# Substitutions in a nanobody against a TetR family regulator

The nanobody covers a largely hydrophobic surface of helices and adjoining loops on a TetR family transcriptional regulator from Eggerthellaceae. All structures and binding outcomes here are predictions, with no experimental measurements behind them.

Target sequence: MSNAATMSPSPDTRPIRPLEGAGEDRRITRSKKAMRKALIELMEEYGFDGFTVNDLCARADLNRGTFYNHFKDKDDLLASLEEGVLEDLERFQAKMATLSMTQAMARAVTRQPLPLLVDLFSYLREQGDFLHAVLGDGGDVRFGPRLRDAICTNLVQSILHERYRNDSSPFVSYYVAFFASAYLGVIVRWIETGMGESPEDMARICMRLLFIKPGESIKL

Starting nanobody: QVQLQESGGGLVQAGGSLRLSCAASGFDLPIYFAGWYRQAPGKEREFVAAHNVFGDTAYADSVKGRFTISRDNAKNTVYLQMNSLKPEDTAVYYCAALFLRGIAFYEYWGQGTQVTVSS

In silico complex, binder last:
Amino acid sequence: MSNAATMSPSPDTRPIRPLEGAGEDRRITRSKKAMRKALIELMEEYGFDGFTVNDLCARADLNRGTFYNHFKDKDDLLASLEEGVLEDLERFQAKMATLSMTQAMARAVTRQPLPLLVDLFSYLREQGDFLHAVLGDGGDVRFGPRLRDAICTNLVQSILHERYRNDSSPFVSYYVAFFASAYLGVIVRWIETGMGESPEDMARICMRLLFIKPGESIKL
Amino acid sequence: QVQLQESGGGLVQAGGSLRLSCAASGFDLPIYFAGWYRQAPGKEREFVAAHNVFGDTAYADSVKGRFTISRDNAKNTVYLQMNSLKPEDTAVYYCAALFLRGIAFYEYWGQGTQVTVSS
């Protein structure tokens, strides 16, 4: 059950760091990790509205002063973590703009994982404990739609026929919303079931969900 | 209903050329994606070249500069011009097409055509 403790800096190495800055930076980083872990645990156990800043500080083994040096309240802590994930996801938006859709579809036809999607699912797995808590019943109901808009909507728009990408018609708008929400559901299911499939598997699954093997003998 | 039929395979000497054809029939929507794939004995099927509905192309690194994909819309036929052939190009070549119907891609494959490059 114990987290592997990252030990204090080497006591006898030749490189000299500014003593106050280096020590304080590590203490601040360790405090933020402890608050993150405590938030995740308490959200899973009681839901976000089911605990106080005092409960969070007790769980993190920190005094209240340390918490308030960084955050106004527990909402501020949660928002900070959410914004961190959304900012990290912005990296994938630029990569999508450089994607050759012909090359991507060619890989999907032979069930090869798309590197962009593998990177995305690898990141989501890295954040899996936070995402499980925040997307769950006791988390933040507003975060799912933000995650959908940050990544799922852009992925669906990458597949859309180019003449429709800037189309403002109601049908195109509902088409995008429908599939972006479906892909959010895929992500949520993967997280809820313990992320047993690899990022490579998830990349293949997401592309495969768009393919239908035609049955030529289907009788209606 | 949709049928893809490859032709143009055969035996060719290294350094030679072949032109593969994939004739498509039985559809009423534009092909969103058309591609050529190949499978050598004991190996997995691998991507060779593709053309999308917008005219964009993509090629495997191993064939860039030697192979060219093209399409004749009037004949509903996709071509693969293969130049400077090497023995490692020996494989069964398959045509694949994707159609976008509403919200899904429908995937179809041809039966394949053998290409043999002798040294």

Numbering runs sequentially along each chain, without an antibody scheme. The binder's CDR1, CDR2 and framework lie against the target helix bearing Thr102, Met105, Ala106 and Val109. CDR3 pairs its backbone with target Leu210 and Ile212 and reaches across to Tyr175 and Phe179. Each variant is compared with its parent sequence, the best design up to that point.

## Leu98Tyr

Leu98, in the binder's CDR3, rests against target Val109 and Phe211. The Leu98Tyr variant is predicted to lose affinity. It has no reliable modelled placement, so I can only suspect that the ring is too large for the space.

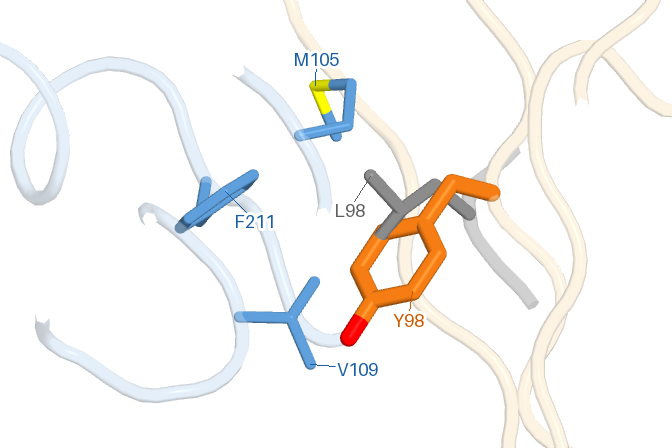
Leu98Tyr beside target Met105, Val109 and Phe211, with the old side chain gray, the new one orange and target residues blue. Each close-up shows one of several predicted models, with close polar atoms joined by dashes; the discussion ignores those that don't recur across predictions.

## Asn52Phe/Phe105Asp

Asn52 in CDR2 hydrogen-bonds to target Thr102, while Phe105 in CDR3 sits among target Met105, Leu210 and Phe211. My guess from the modelling is that Asn52Phe/Phe105Asp weakens binding. No trustworthy geometry emerges. Burying a carboxylate among hydrophobic residues is probably costly, but the two substitutions cannot be separated.

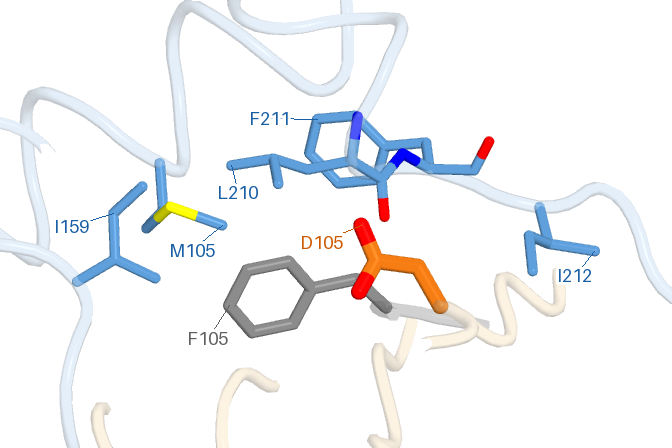
Phe105Asp laid onto the parent's pose, near target Met105, Leu210 and Phe211.

## Ala104Leu

Ala104 in CDR3 touches target Ile212. Ala104Leu greatly improves predicted binding. The leucine lies against target Leu210, and its neighbour, binder Ile103, picks up target Val156, Ile159 and Leu160. The larger side chain seems to seat this stretch of loop more fully in the hydrophobic surface, so the benefit may extend beyond its own contact. This variant becomes the parent sequence.

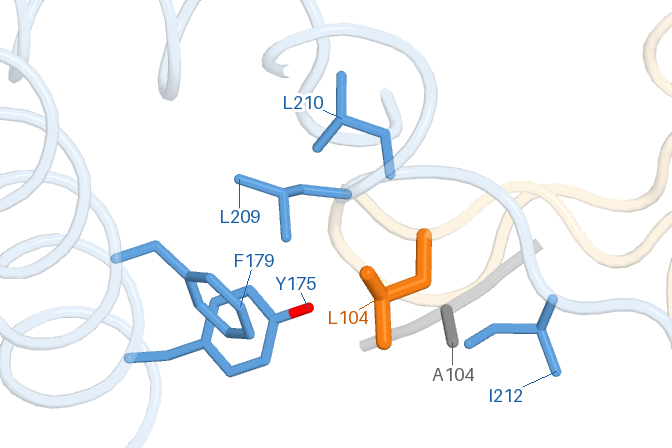
Ala104Leu with target Tyr175, Phe179, Leu210 and Ile212.

## Asn52Leu/Phe105Leu

Binder Asn52 still bonds to target Thr102, and Phe105 now contacts target Met105, Ile159 and Phe211. Taken as a pair, Asn52Leu/Phe105Leu appears to favor binding in the prediction. Leu52 trades the hydrogen bond for contact with target Met101. Leu105 keeps Met105 and Phe211, along with the backbone bonds to target Leu210 and Ile212. Better nonpolar fit at either site could be responsible, and both leucines are carried forward.

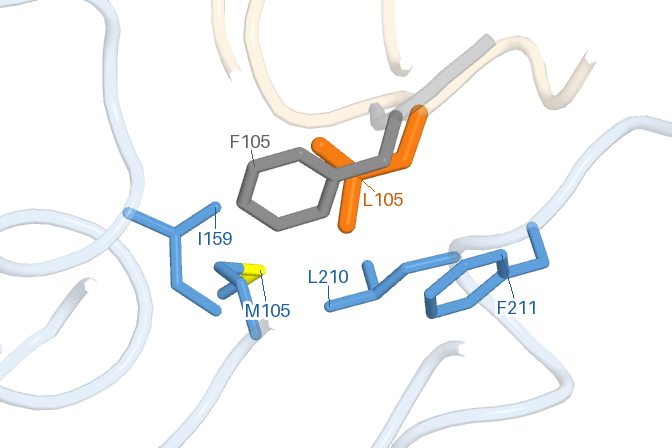
Phe105Leu among target Met105, Ile159, Leu210 and Phe211.

## Phe33Ala/Ala50Leu

Phe33 in CDR1 covers target Met105, Ala106 and Val109, whereas Ala50 in CDR2 only grazes Thr102. Swap in Phe33Ala/Ala50Leu and the nanobody is expected to end up a much weaker binder. Leu50 reaches Met105 and Ala106, but Ala33 holds no lasting contact. Hydrogen bonds from binder Tyr37 to target Ala106 and from binder Asp56 to target Thr102 also disappear, suggesting that the helix sits less well.

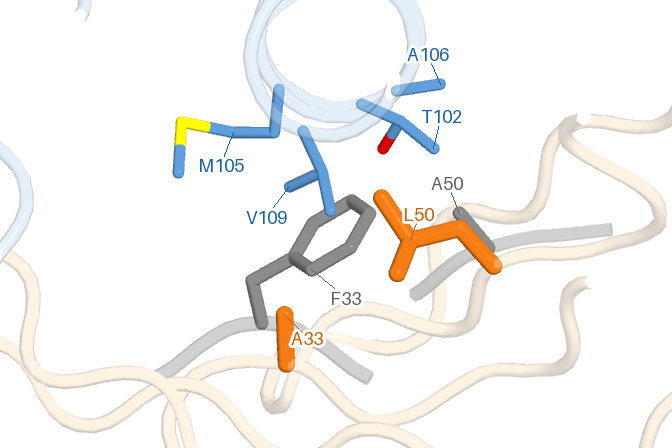
Phe33Ala/Ala50Leu facing target Thr102, Met105, Ala106 and Val109.

## Ala50Leu

Here binder Ala50, at the edge of target Thr102, changes while Phe33 stays. The Ala50Leu variant loses a great deal of computed affinity. Its position on the target is uncertain, but leucine is evidently unfavorable even with the ring present. A lightly contacting alanine need not mark a cavity worth filling.

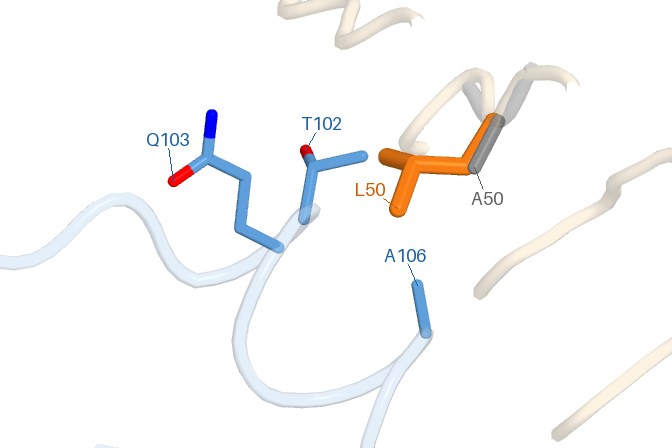
Ala50Leu superimposed on the parent's pose, with target Thr102, Gln103 and Ala106.

## Leu105His

Binder Leu105 nestles against target Met105 and Phe211. I expect from the calculation that Leu105His weakens binding sharply. Histidine keeps the same partners and backbone bonds, so the contacts do not explain the drop. The likely cost is stripping water from a polar ring in a greasy site.

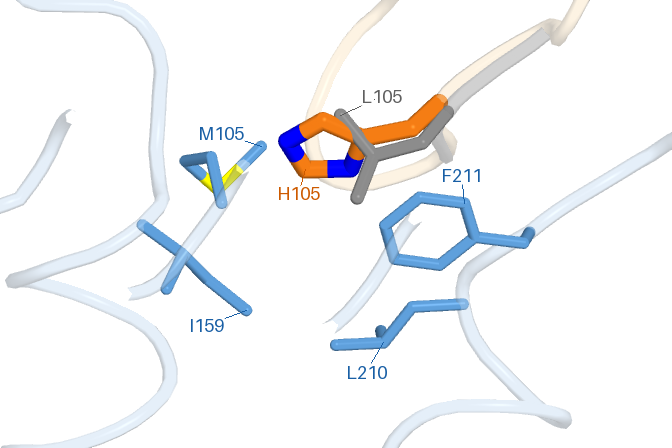
Leu105His surrounded by target Met105, Ile159, Leu210 and Phe211.

## Ile103Leu/Glu107Phe

In CDR3, Ile103 contacts target Ile159, Leu160, Tyr175, Phe179 and Leu210, and Glu107 forms a salt bridge with target Arg111. Ile103Leu/Glu107Phe severely weakens predicted binding. The complex is too uncertain to read. Altered branching could spoil the fit at 103, and phenylalanine cannot keep the salt bridge, so either might be to blame.

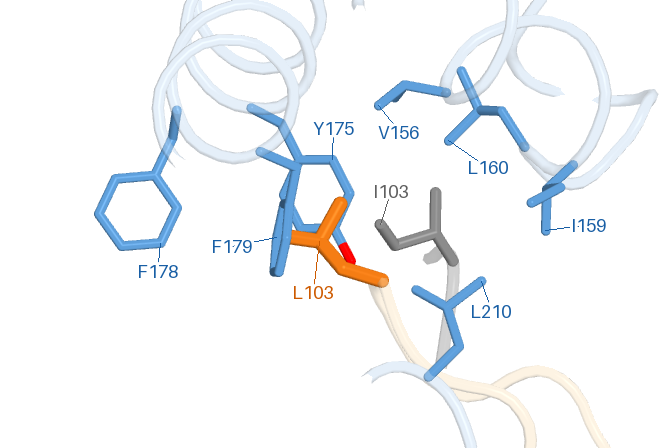
Ile103Leu overlaid on the parent's pose, amid target Ile159, Leu160, Tyr175 and Phe179.

## Leu98Tyr in the current parent sequence

Binder Leu98 now touches target Met105 as well as Val109 and Phe211. Taken on its own, Leu98Tyr appears to disfavor modelled binding strongly. Again there is no dependable placement. A loss in both backgrounds suggests that the site itself tolerates tyrosine's bulk or hydroxyl poorly.

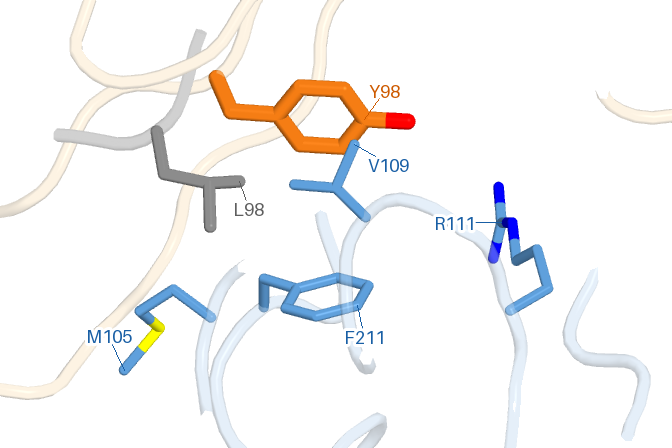
Leu98Tyr with target Met105, Val109, Arg111 and Phe211.

## Ile103Tyr/Leu105Tyr

Binder Ile103 occupies the hydrophobic patch around target Ile159 and Phe179, and Leu105 meets target Met105 and Phe211. Swap in Ile103Tyr/Leu105Tyr and the prediction is a far weaker binder. Tyr105 keeps its partners and adds target Leu210, while binder Leu104 gains target Ile212. Tyr103, however, retains only Tyr175 and Phe179 and loses the backbone hydrogen bond to Tyr175. I suspect it cannot settle as deeply as isoleucine, though neither tyrosine is tested alone.

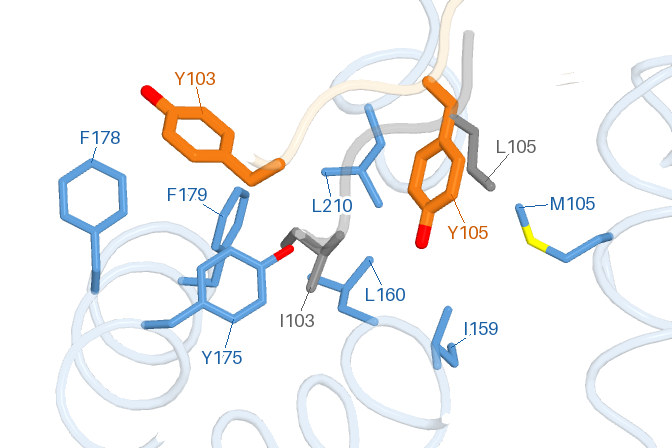
Ile103Tyr/Leu105Tyr against target Met105, Ile159, Tyr175, Phe179 and Leu210.

## Ala96Tyr

Ala96, at the base of CDR3, just brushes target Val109. The Ala96Tyr variant suffers a large loss of predicted affinity. Tyrosine does lie against Val109, but the salt bridge between binder Glu107 and target Arg111 is gone. The added bulk probably disturbs its surroundings more than the new contact repays.

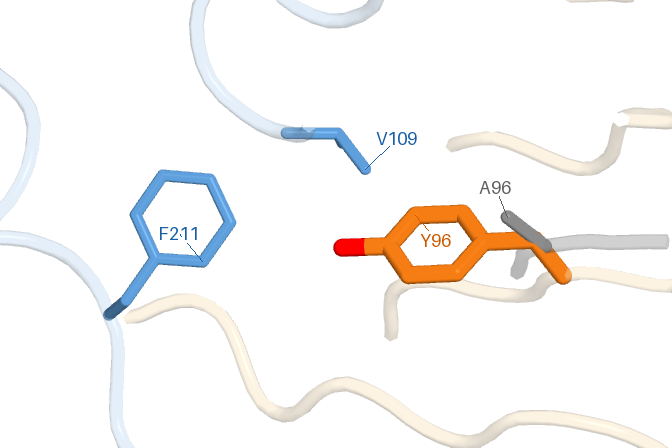
Ala96Tyr next to target Val109 and Phe211.

## Ala50Ser/Glu107Trp

Binder Ala50 borders target Thr102, and Glu107 lies along target Phe211 and Lys213 while pairing with Arg111. My reading of the prediction is that Ala50Ser/Glu107Trp weakens binding greatly. No convincing arrangement comes out. The indole removes a charge and may crowd the target loop, but the serine could contribute too.

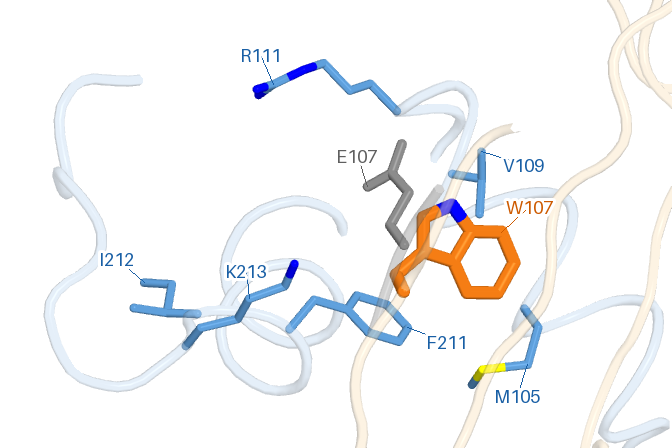
Glu107Trp near target Arg111, Phe211, Ile212 and Lys213.

## Phe54Asn/Glu107Gln

Phe54 in CDR2 leans on target Glu162, and binder Glu107 holds its salt bridge to target Arg111. Phe54Asn/Glu107Gln improves computed binding. Asn54 has no stable partner, and both the salt bridge and binder Asp56's bond to target Thr102 are lost. Gln107 instead hydrogen-bonds to the backbone of target Val109, touches Val109 and Phe211, and keeps the backbone pairing with Ile212.

Unlike glutamate, glutamine can donate a side-chain hydrogen bond to a carbonyl, which may explain the gain. Removing a hydrophobic ring from beside an acid may also help. Both substitutions enter the parent sequence.

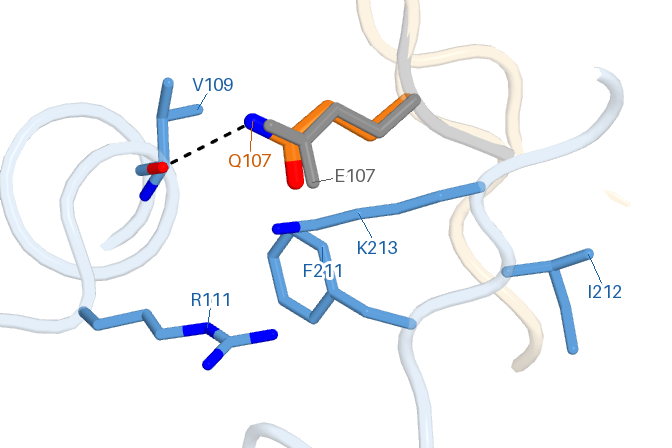
Glu107Gln with target Val109, Arg111, Phe211 and Ile212.

## Ala50Phe/Gln107Val

Binder Ala50 scarcely reaches target Thr102, while Gln107 bonds to the backbone of target Val109. Taken together, Ala50Phe/Gln107Val appears to disfavor predicted binding heavily. Without a credible structure I can only reason from chemistry: valine cannot make glutamine's side-chain bond, and phenylalanine adds bulk where leucine already fares badly.

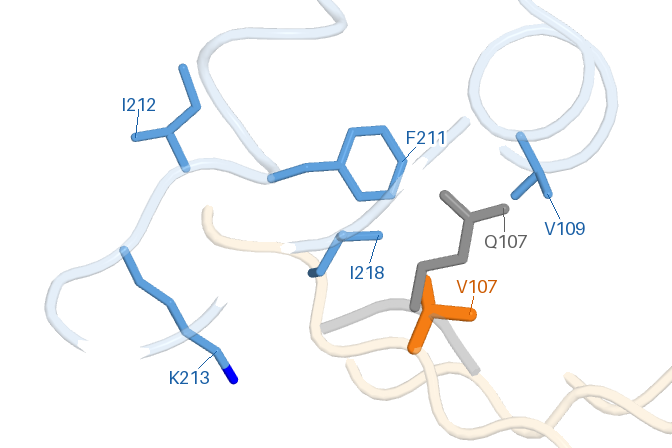
Gln107Val beside target Val109, Phe211, Ile212 and Lys213.

## Ala58Pro

Ala58 in CDR2 sits against target Thr102. Swap in Ala58Pro and the nanobody is modelled as a much weaker binder. Its contacts cannot be assigned with confidence. Proline removes a backbone NH and restricts the chain, which could distort the strand facing the target helix.

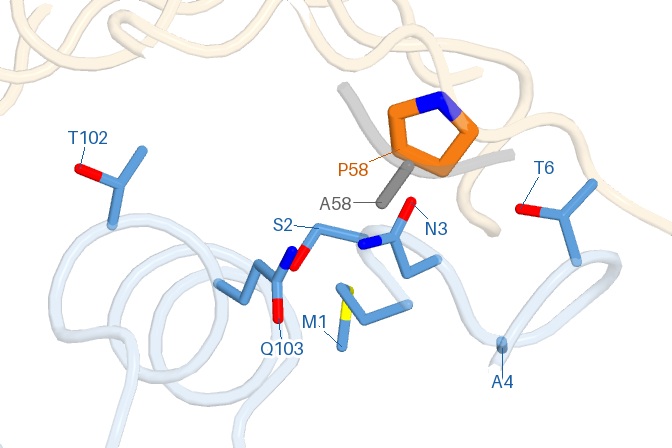
Ala58Pro with target Thr102, Gln103 and residues of the target's N terminus.

## The resulting design and what the target wants

The best design carries Asn52Leu/Phe54Asn/Ala104Leu/Phe105Leu/Glu107Gln and is predicted to bind far better than the starting nanobody.

Final nanobody: QVQLQESGGGLVQAGGSLRLSCAASGFDLPIYFAGWYRQAPGKEREFVAAHLVNGDTAYADSVKGRFTISRDNAKNTVYLQMNSLKPEDTAVYYCAALFLRGILLYQYWGQGTQVTVSS

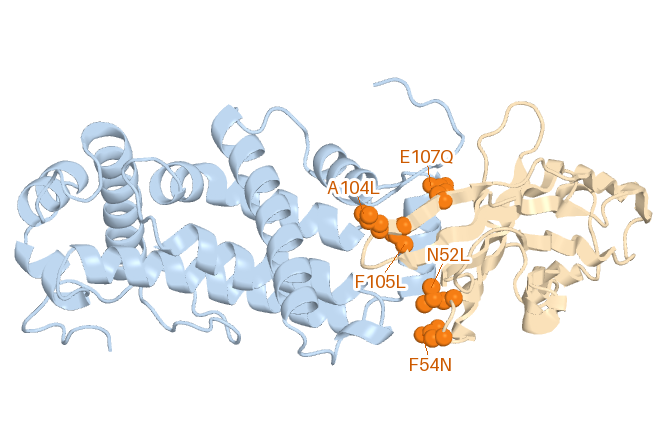
The whole final complex, with the target pale blue, the binder pale orange and side chains that differ from the start as orange spheres.

The predictions favor an aliphatic CDR3 core. Binder Ile103 fills the patch around target Ile159, Leu160, Tyr175 and Phe179, while Leu98 and Leu105 meet target Met105 and Phe211. Leu104, against target Leu210, is the only gain traced to a single substitution. The backbone at binder positions 105 and 107 pairs with target Leu210 and Ile212, and glutamine suits 107, at least alongside Asn54, without needing the salt bridge.

Along the target helix, the preferred designs keep binder Phe33 and the framework aromatics Tyr37, Phe47 and Trp109, with leucine at 52 and alanine at 50, 58 and 96. The predictions argue against bulk at binder positions 50 and 96, tyrosine at 98, proline at 58 and polar side chains at 105. Replacing Phe33 or Ile103, or putting a hydrophobic residue at 107, also looks unfavorable, though that evidence comes only from paired substitutions.